# Nanobody mutations against a DUF6894 domain-containing protein

Target, a DUF6894 domain-containing protein: MARYLLHLHNRTGHTRDDEGLDLPDVAAARDEAIRSIRSILSSEILEGQMDLDGRIDICGEDGETLAVVRFSEAVQLKAEA

Starting nanobody, numbered sequentially along the chain: QVQLVESGGGLVQAGASLRLSCAASGSFTSYSSESMGWYRQAPGKQRELVAAINLRYGTPNYADSVKGRFTISRDRAKNMVYLQMNSLKPEDTAVYYCNFREITPDGTEDSWGQGTQVTVSS

The predicted pose of the binder on its target:
């Protein structure tokens, strides 16, 4: 278990995660970042928008960046047939 | 399981303001995907989004019809969400429902309040 900070960076700027999450490892933190991005995008799509220009930076409490999850990693877009 | 309690609805004249409140309580299993928001439904119409806010990041989303008039805010520590409704119009008349949404490994989960009536007379 370690505490991870999942900082949001998108078109409107940078939003720090000052709370953090206690998770088993970086892989679990990546899974949580994916779910967080899907939550953000699902709210956007209700407005008729989906802005994939963004990422979540997964950091340790010391400020080290441990992983980066881009918004495009959280969804799979399928084109019209 | 999450329980939602709305308050603040009522009958007002066009141009007036109302403030809706929603308190979330119960067992939460979510981490960072939690959002809360307001949907509304007028008789004979589909339920539509009014405003939503991500609880961790505070990022709001608004329907075009309410932008500039309504403001959503949250108190993360208390799991409360507020909707300040200004410059109310007769077309804002509806039952307003609080929503709590989270994305878990098992899928998207929604909880709904019982609704509060907002009526705007001309």

Every structure here is modelled, and every verdict on binding is a computed prediction, not a measurement.

## Y31S, R56Y and P105L

What happens when Y31S in CDR1, R56Y in CDR2 and P105L in CDR3 are made together?

Predicted binding stays about the same, so the starting design remains the reference. Its Y31 lies against the target's E32, and S31 keeps only slight contact with E32 and R35. R56 forms salt bridges with the target's D17 and E19; Y56 gives these up but hydrogen-bonds to D17 and to the backbone of G20, still resting on D17 and L21. L105 covers the target's R35 as P105 did. The new hydrogen bonds may offset the lost charge pairs, though the trial cannot separate the three mutations.

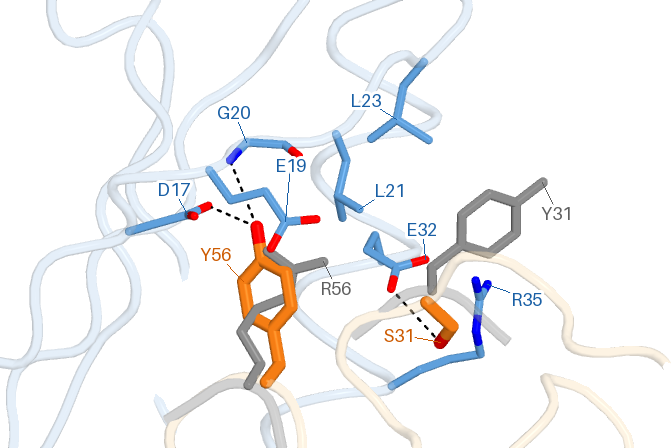
Close-up of R56Y and Y31S near the target's D17, E19, G20, L21, L23, E32 and R35, with old side chains gray, new ones orange and target residues blue. Each close-up shows one of several predicted models, with close polar atoms joined by dashes; some don't hold up in repeat predictions, and the text doesn't count them.

## P105D

Does an acidic residue at position 105, in CDR3, change the picture?

P105D is expected neither to help nor to hurt, and the reference stands. P105 rests against the target's R35, whereas D105 forms a salt bridge with it. Opposite charges suit each other here, but the exchange of one contact for another appears to be roughly even.

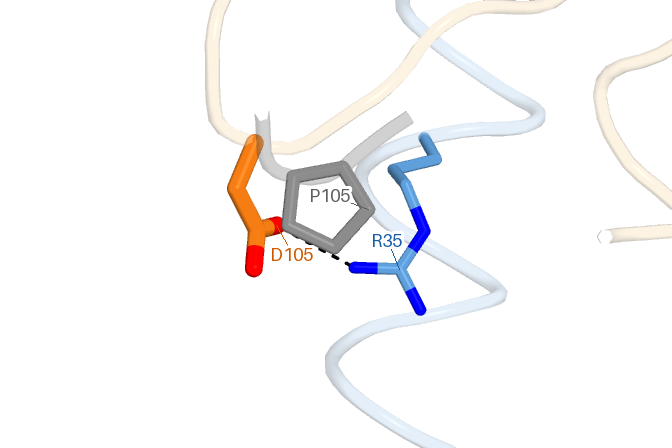
Close-up of P105D beside the target's R35.

## Y31R, S33L and R101N

What if CDR1 takes Y31R and S33L while CDR3 takes R101N?

Predicted affinity falls sharply, and the mutations are dropped. In the reference, Y31 touches the target's E32, S33 sits on R35 with a backbone hydrogen bond to S39, and R101 grazes S42 and L46. The variant's modelled placement is too uncertain for its new contacts to be read. Bulky, greasy L33 may fit poorly where a small polar serine sat, but the trial does not isolate it.

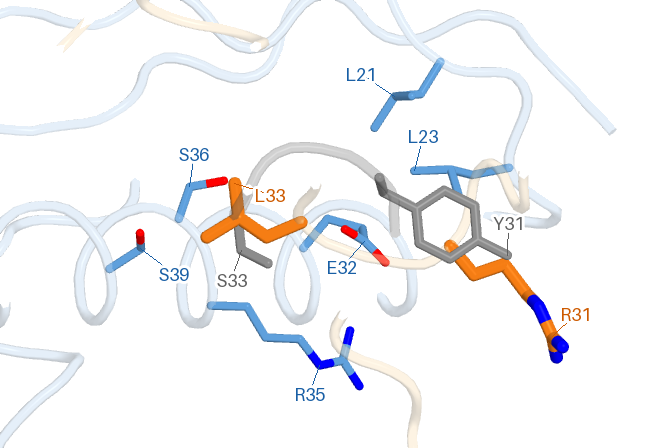
Close-up of S33L and Y31R near the target's L21, L23, E32, R35, S36 and S39.

## R101L, I103Q and T104Y

Can CDR3 absorb three neighboring changes, R101L, I103Q and T104Y?

This set is computed to be strongly unfavorable, so the reference is kept. There, I103 lies across the target's R35, R38 and S39, while R101 and T104 make only light contact, R101 with S42 and L46 and T104 with R35. I103 therefore has the most contact to lose. With no dependable model of the variant, however, the cause stays open among the three.

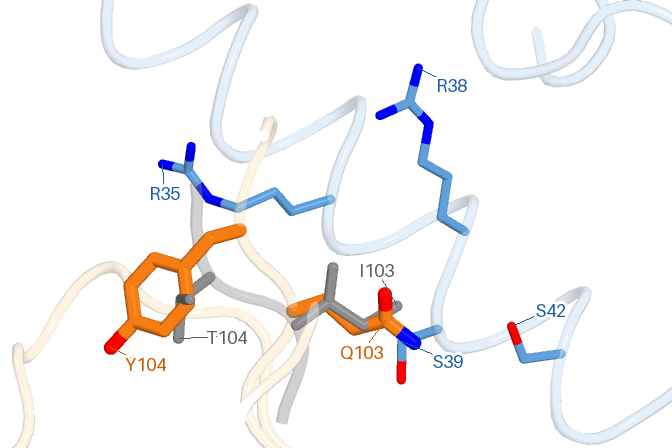
Close-up of I103Q and T104Y near the target's R35, R38, S39 and S42.

## E102D

What does shortening an acidic CDR3 side chain by one carbon do, as in E102D?

It ranks level with the reference, which is unchanged. Neither E102 nor D102 holds a steady contact with the target, and the negative charge is preserved. Elsewhere, L49 also comes to rest on the target's E47, and N61 gains a side-chain hydrogen bond to the backbone of S43, yet neither shifts the overall prediction.

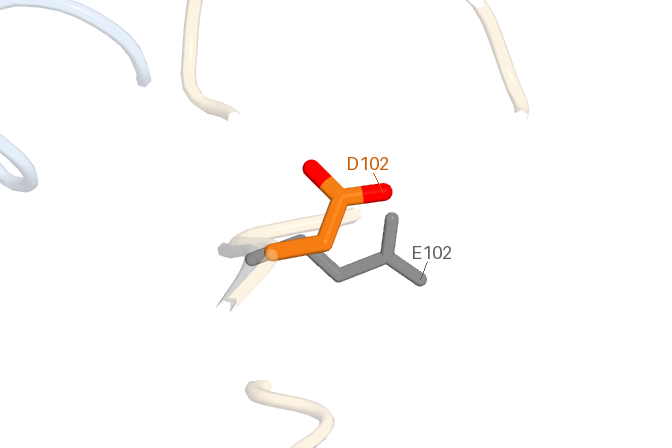
Close-up of E102D, with no target residue close enough to be drawn.

## Y31L

Is the aromatic ring at position 31, in CDR1, needed?

Apparently not: Y31L is predicted to leave binding about where it was, and the reference keeps its tyrosine. Both Y31 and L31 lie against the target's E32. Since leucine has neither a ring nor a hydroxyl, neither feature seems essential at this spot.

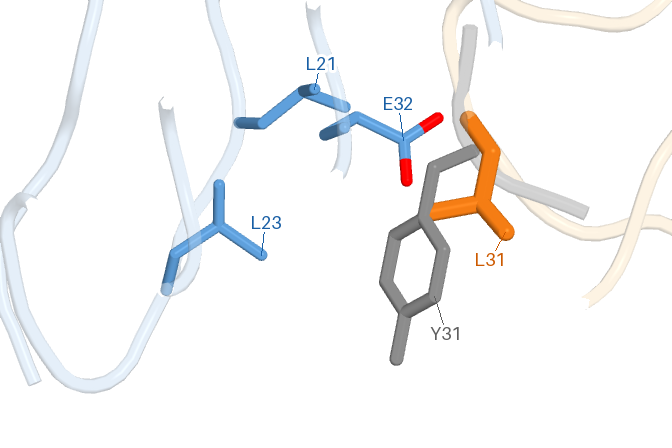
Close-up of Y31L near the target's L21, L23 and E32.

## Y31G, S33P and S35V

What if CDR1 is altered at three places, with Y31G, S33P and S35V?

The combination is expected to hurt, and none of it is carried forward. G31 only grazes the target's L21 and E32. P33 spreads over R35, S36 and S39 but loses the backbone hydrogen bond that S33 made to S39. V35 adds a light touch on S43 to the one on S39. Nearby, S32 loses its hydrogen bond to E32 and its backbone hydrogen bond to S36, while R56 trades its salt bridge with D17 for one with E32 and gains a hydrogen bond to S36. Lost polar contacts may outweigh the added surface, with the blame unassigned.

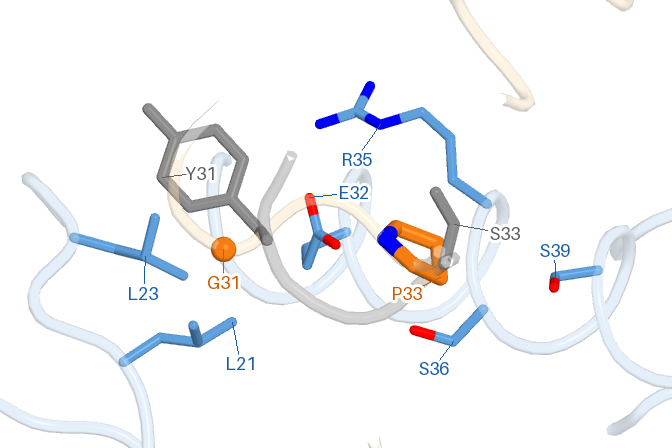
Close-up of S33P and Y31G near the target's L21, L23, E32, R35, S36 and S39.

## I103P

How does proline fare at position 103, in CDR3?

I103P ranks worse, and the reference retains isoleucine. I103 covers the target's R35, R38 and S39, but the variant's placement cannot be modelled with confidence, so what becomes of those contacts is unknown. Proline's rigid ring may not suit this stretch of the loop.

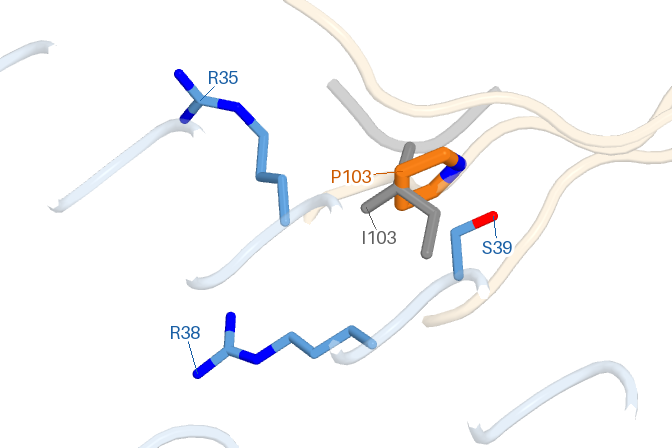
Close-up of I103P near the target's R35, R38 and S39.

## T59L

What does a larger, greasier side chain do at position 59, in CDR2?

T59L is predicted to boost binding, and it becomes part of the new reference. T59 makes only slight contact with the target's L8; L59 lies against both L8 and I40. A hydrophobic side chain meeting two hydrophobic residues is a likely reason for the gain.

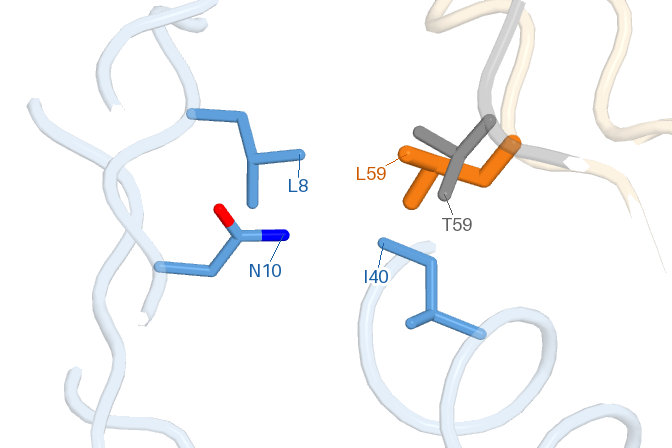
Close-up of T59L near the target's L8, N10 and I40.

## I103F

Would an aromatic ring serve better than isoleucine at position 103?

The prediction says no: I103F is computed to be unfavorable, and I103 stays. Isoleucine reaches the target's R35, R38 and S39, while F103 rests on S39 alone. S33 also loses its backbone hydrogen bond to S39, and L49 its contact with L46. The larger, flat ring may simply fit this site less well.

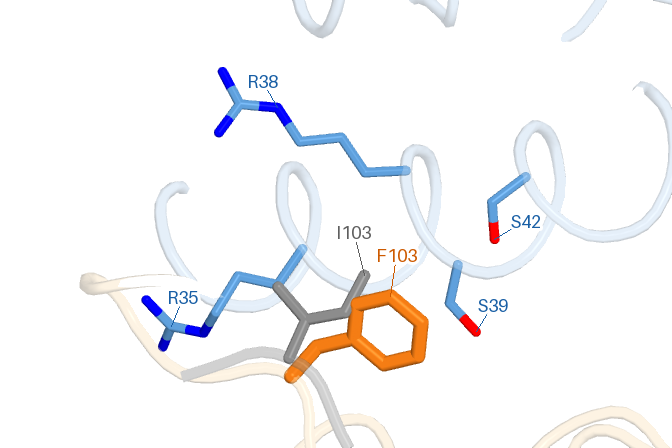
Close-up of I103F near the target's R35, R38, S39 and S42.

## S30M, S33P and L59I

What if S30M and S33P in CDR1 are joined by L59I in CDR2?

Predicted affinity falls, leaving the reference as it was. M30 gains only slight contact with the target's D22 and E32. P33 has no steady contact, where S33 made a backbone hydrogen bond to S39. I59 keeps I40 but loses L8. S32 also gives up its contact with E32 and its backbone hydrogen bond to S36. R56 loses L21 while gaining a hydrogen bond to S36, and E34 moves onto S39, close to the like-charged E32. Several losses coincide, so no single mutation can be blamed.

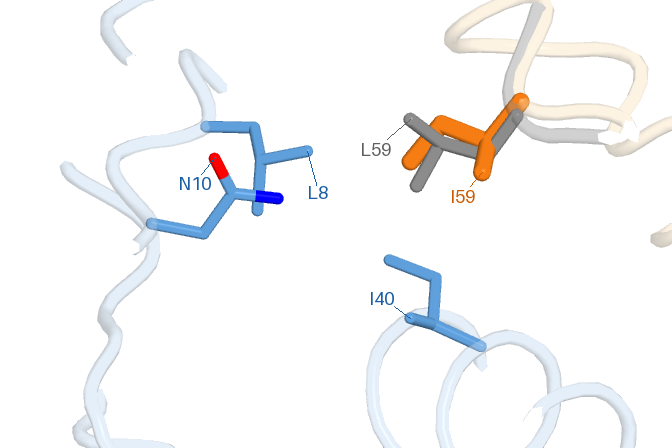
Close-up of L59I near the target's L8, N10 and I40.

## R56M, N61E and I103Q

Can CDR2 take R56M and N61E while CDR3 takes I103Q?

This trio is predicted to diminish binding and is set aside. M56 still touches the target's D17 but loses the salt bridge with it and the contact with L21. E61 stays on S43, yet now sits near E47, another negative charge. Q103 keeps S39 and loses R35 and R38. Contacts from S32 to E32 and from L49 to L46 disappear, as does Y62's backbone hydrogen bond to E47; Y57 gains contact with I56. Less favorable charge pairing is a plausible contributor, though not an isolated one.

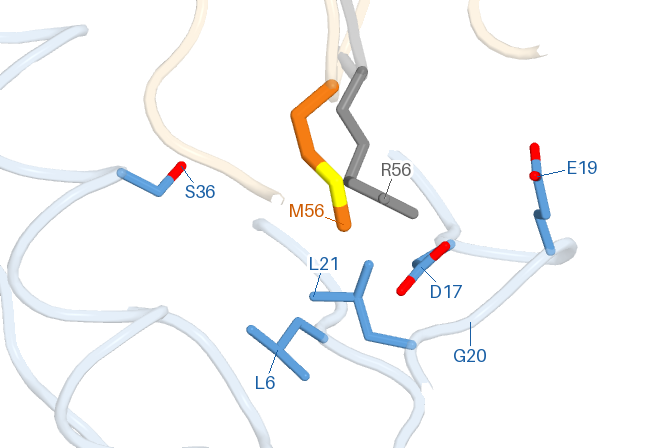
Close-up of R56M near the target's L6, D17, E19, G20, L21 and S36.

## N54D

Does it matter if N54, in CDR2, becomes negatively charged?

It does in the prediction: N54D ranks worse, and asparagine is retained. Both side chains touch the target's S39 and I40 only lightly, so the direct contacts do not explain the result. Elsewhere, S33 loses its backbone hydrogen bond to S39 and R56 no longer rests on D17, while Y57 gains I56. Why this mutation would cause those shifts is unclear.

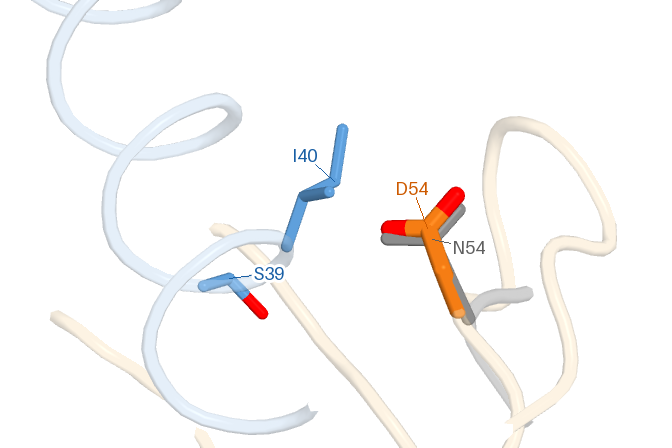
Close-up of N54D near the target's S39 and I40.

## S30K and Y57N

What follows from S30K in CDR1 together with Y57N in CDR2?

The pair is expected to hurt binding badly, and the reference is unchanged. S30 has no steady contact, but Y57 hydrogen-bonds through its side chain to the backbone of the target's L6 and lies against L8, T15 and I40. The variant has no trustworthy modelled placement. Asparagine is smaller and lacks the aromatic ring, so losing Y57 is the likelier cause, although S30K is not ruled out.

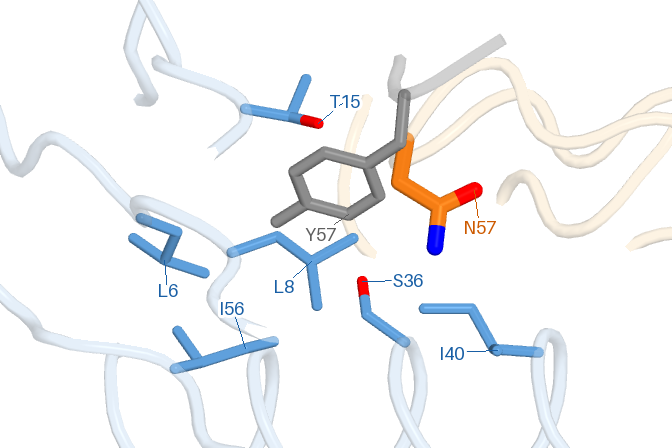
Close-up of Y57N, laid onto the earlier design's pose, near the target's L6, L8, T15, S36, I40 and I56.

## Y31G, S35I and P105D

What if Y31G and S35I in CDR1 are combined with P105D in CDR3?

Predicted affinity rises, and all three mutations enter the new reference. G31 grazes the target's L21 and E32, just as Y31 does in this reference. I35 rests on S39, where S35 had no steady contact, and D105 exchanges P105's contact with R35 for a salt bridge. The added contact from I35 may contribute, but the trial does not divide the credit.

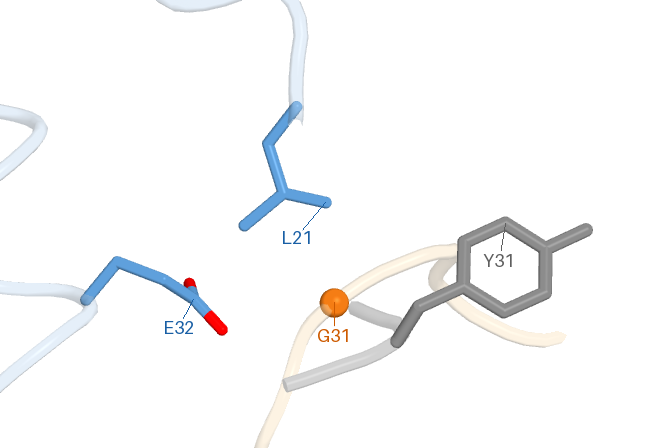
Close-up of Y31G near the target's L21 and E32.

## S33P

With nothing else altered, what does proline do at position 33, in CDR1?

S33P is computed to be unfavorable, so serine stays. S33 touches the target's R35 and makes a backbone hydrogen bond to S39; P33 touches R35 and S36, without that bond. S32 loses its contact with E32 and its side-chain hydrogen bonds to E32's side chain and backbone. R56 gains a hydrogen bond to S36, and R76 a contact with E19. The lost hydrogen bonds probably matter more than these gains.

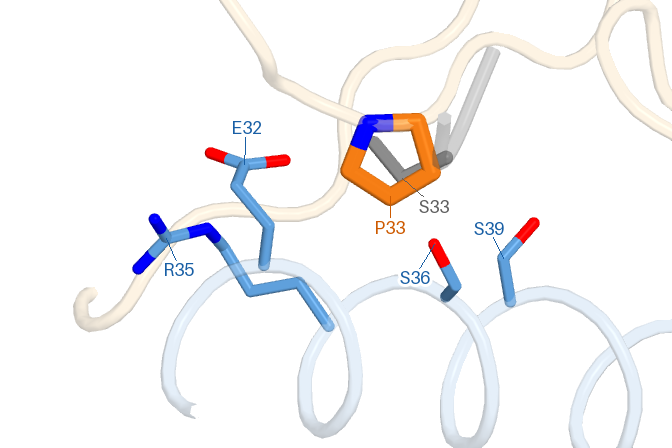
Close-up of S33P near the target's E32, R35, S36 and S39.

## S30D, I103T and T104V

Can S30D in CDR1 be combined with I103T and T104V in CDR3?

Predicted binding barely moves, and the reference is kept. D30 grazes the target's L21 as S30 did, and V104 grazes R35 as T104 did. T103 touches R35, whereas I103 rests on S39. S32 loses its side-chain hydrogen bond to the backbone of E32. Threonine thus seems tolerable at 103 in this company, though a compensating effect cannot be excluded.

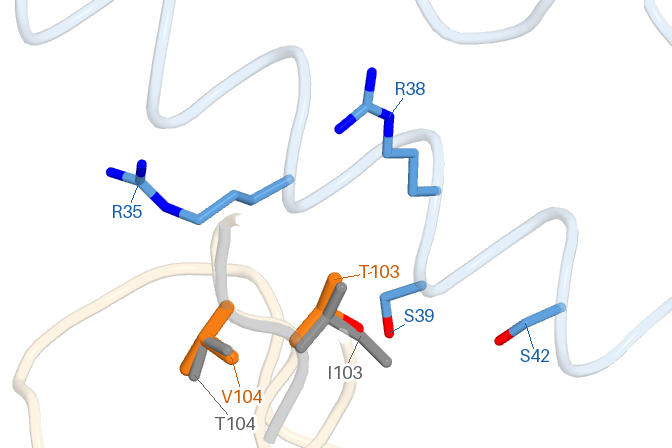
Close-up of I103T and T104V near the target's R35, R38, S39 and S42.

## A52G and P60T

Can two CDR2 residues away from the target matter, as with A52G and P60T?

Together they are predicted to help, and both join the reference. None of the old or new residues holds a steady target contact, and S32 even loses its side-chain hydrogen bond to the backbone of E32. The contacts therefore do not explain the gain. An effect on the loop itself is possible but not shown.

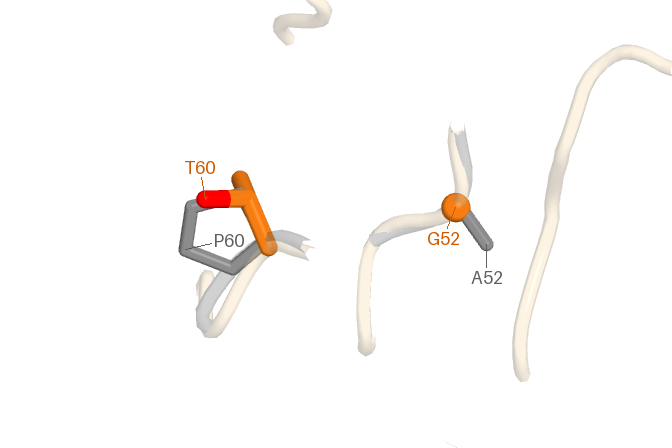
Close-up of P60T and A52G, with no target residue close enough to be drawn.

## The resulting design

Which design leads overall? It is the one carrying Y31G, S35I, A52G, T59L, P60T and P105D, predicted to bind far better than the start, with a confidently modelled interface.

Final nanobody: QVQLVESGGGLVQAGASLRLSCAASGSFTSGSSEIMGWYRQAPGKQRELVAGINLRYGLTNYADSVKGRFTISRDRAKNMVYLQMNSLKPEDTAVYYCNFREITDDGTEDSWGQGTQVTVSS

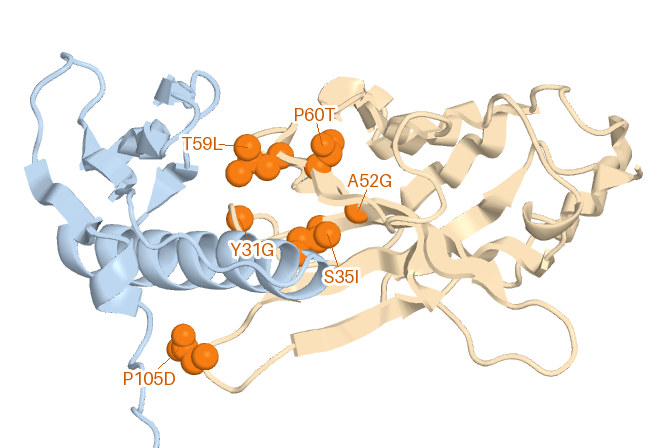
The whole final complex, with the target pale blue, the binder pale orange and the side chains that differ from the start shown as orange spheres.

## What this target wants from a binder

Which features do the predictions favor? In CDR2, they favor a hydrophobic side chain at 59, where leucine meets the target's L8 and I40, and tyrosine at 57, beside L6, L8, T15 and I40. R56 pairs with the acidic D17; tyrosine is tolerated there in one combination, while methionine appears in a losing one. N61 sits by S43 and E47, where added negative charge looks risky, and N54 is best left uncharged.

In CDR1, small, polar S33 is favored: proline hurts on its own, and leucine appears in a sharply losing set. S32 adds hydrogen bonds to E32 and S36. Position 31 is forgiving, since leucine alone changes little and glycine appears in the leading design. Isoleucine at 35 looks promising, but its share of the gain is untested.

In CDR3, isoleucine at 103 is the safest choice. Phenylalanine and proline each hurt, glutamine appears only in losing sets, and threonine is tolerated in one combination. Aspartate at 105 can pair with R35, though alone it changes little. Finally, A52G and P60T are a reminder that a predicted gain can come without any visible new contact.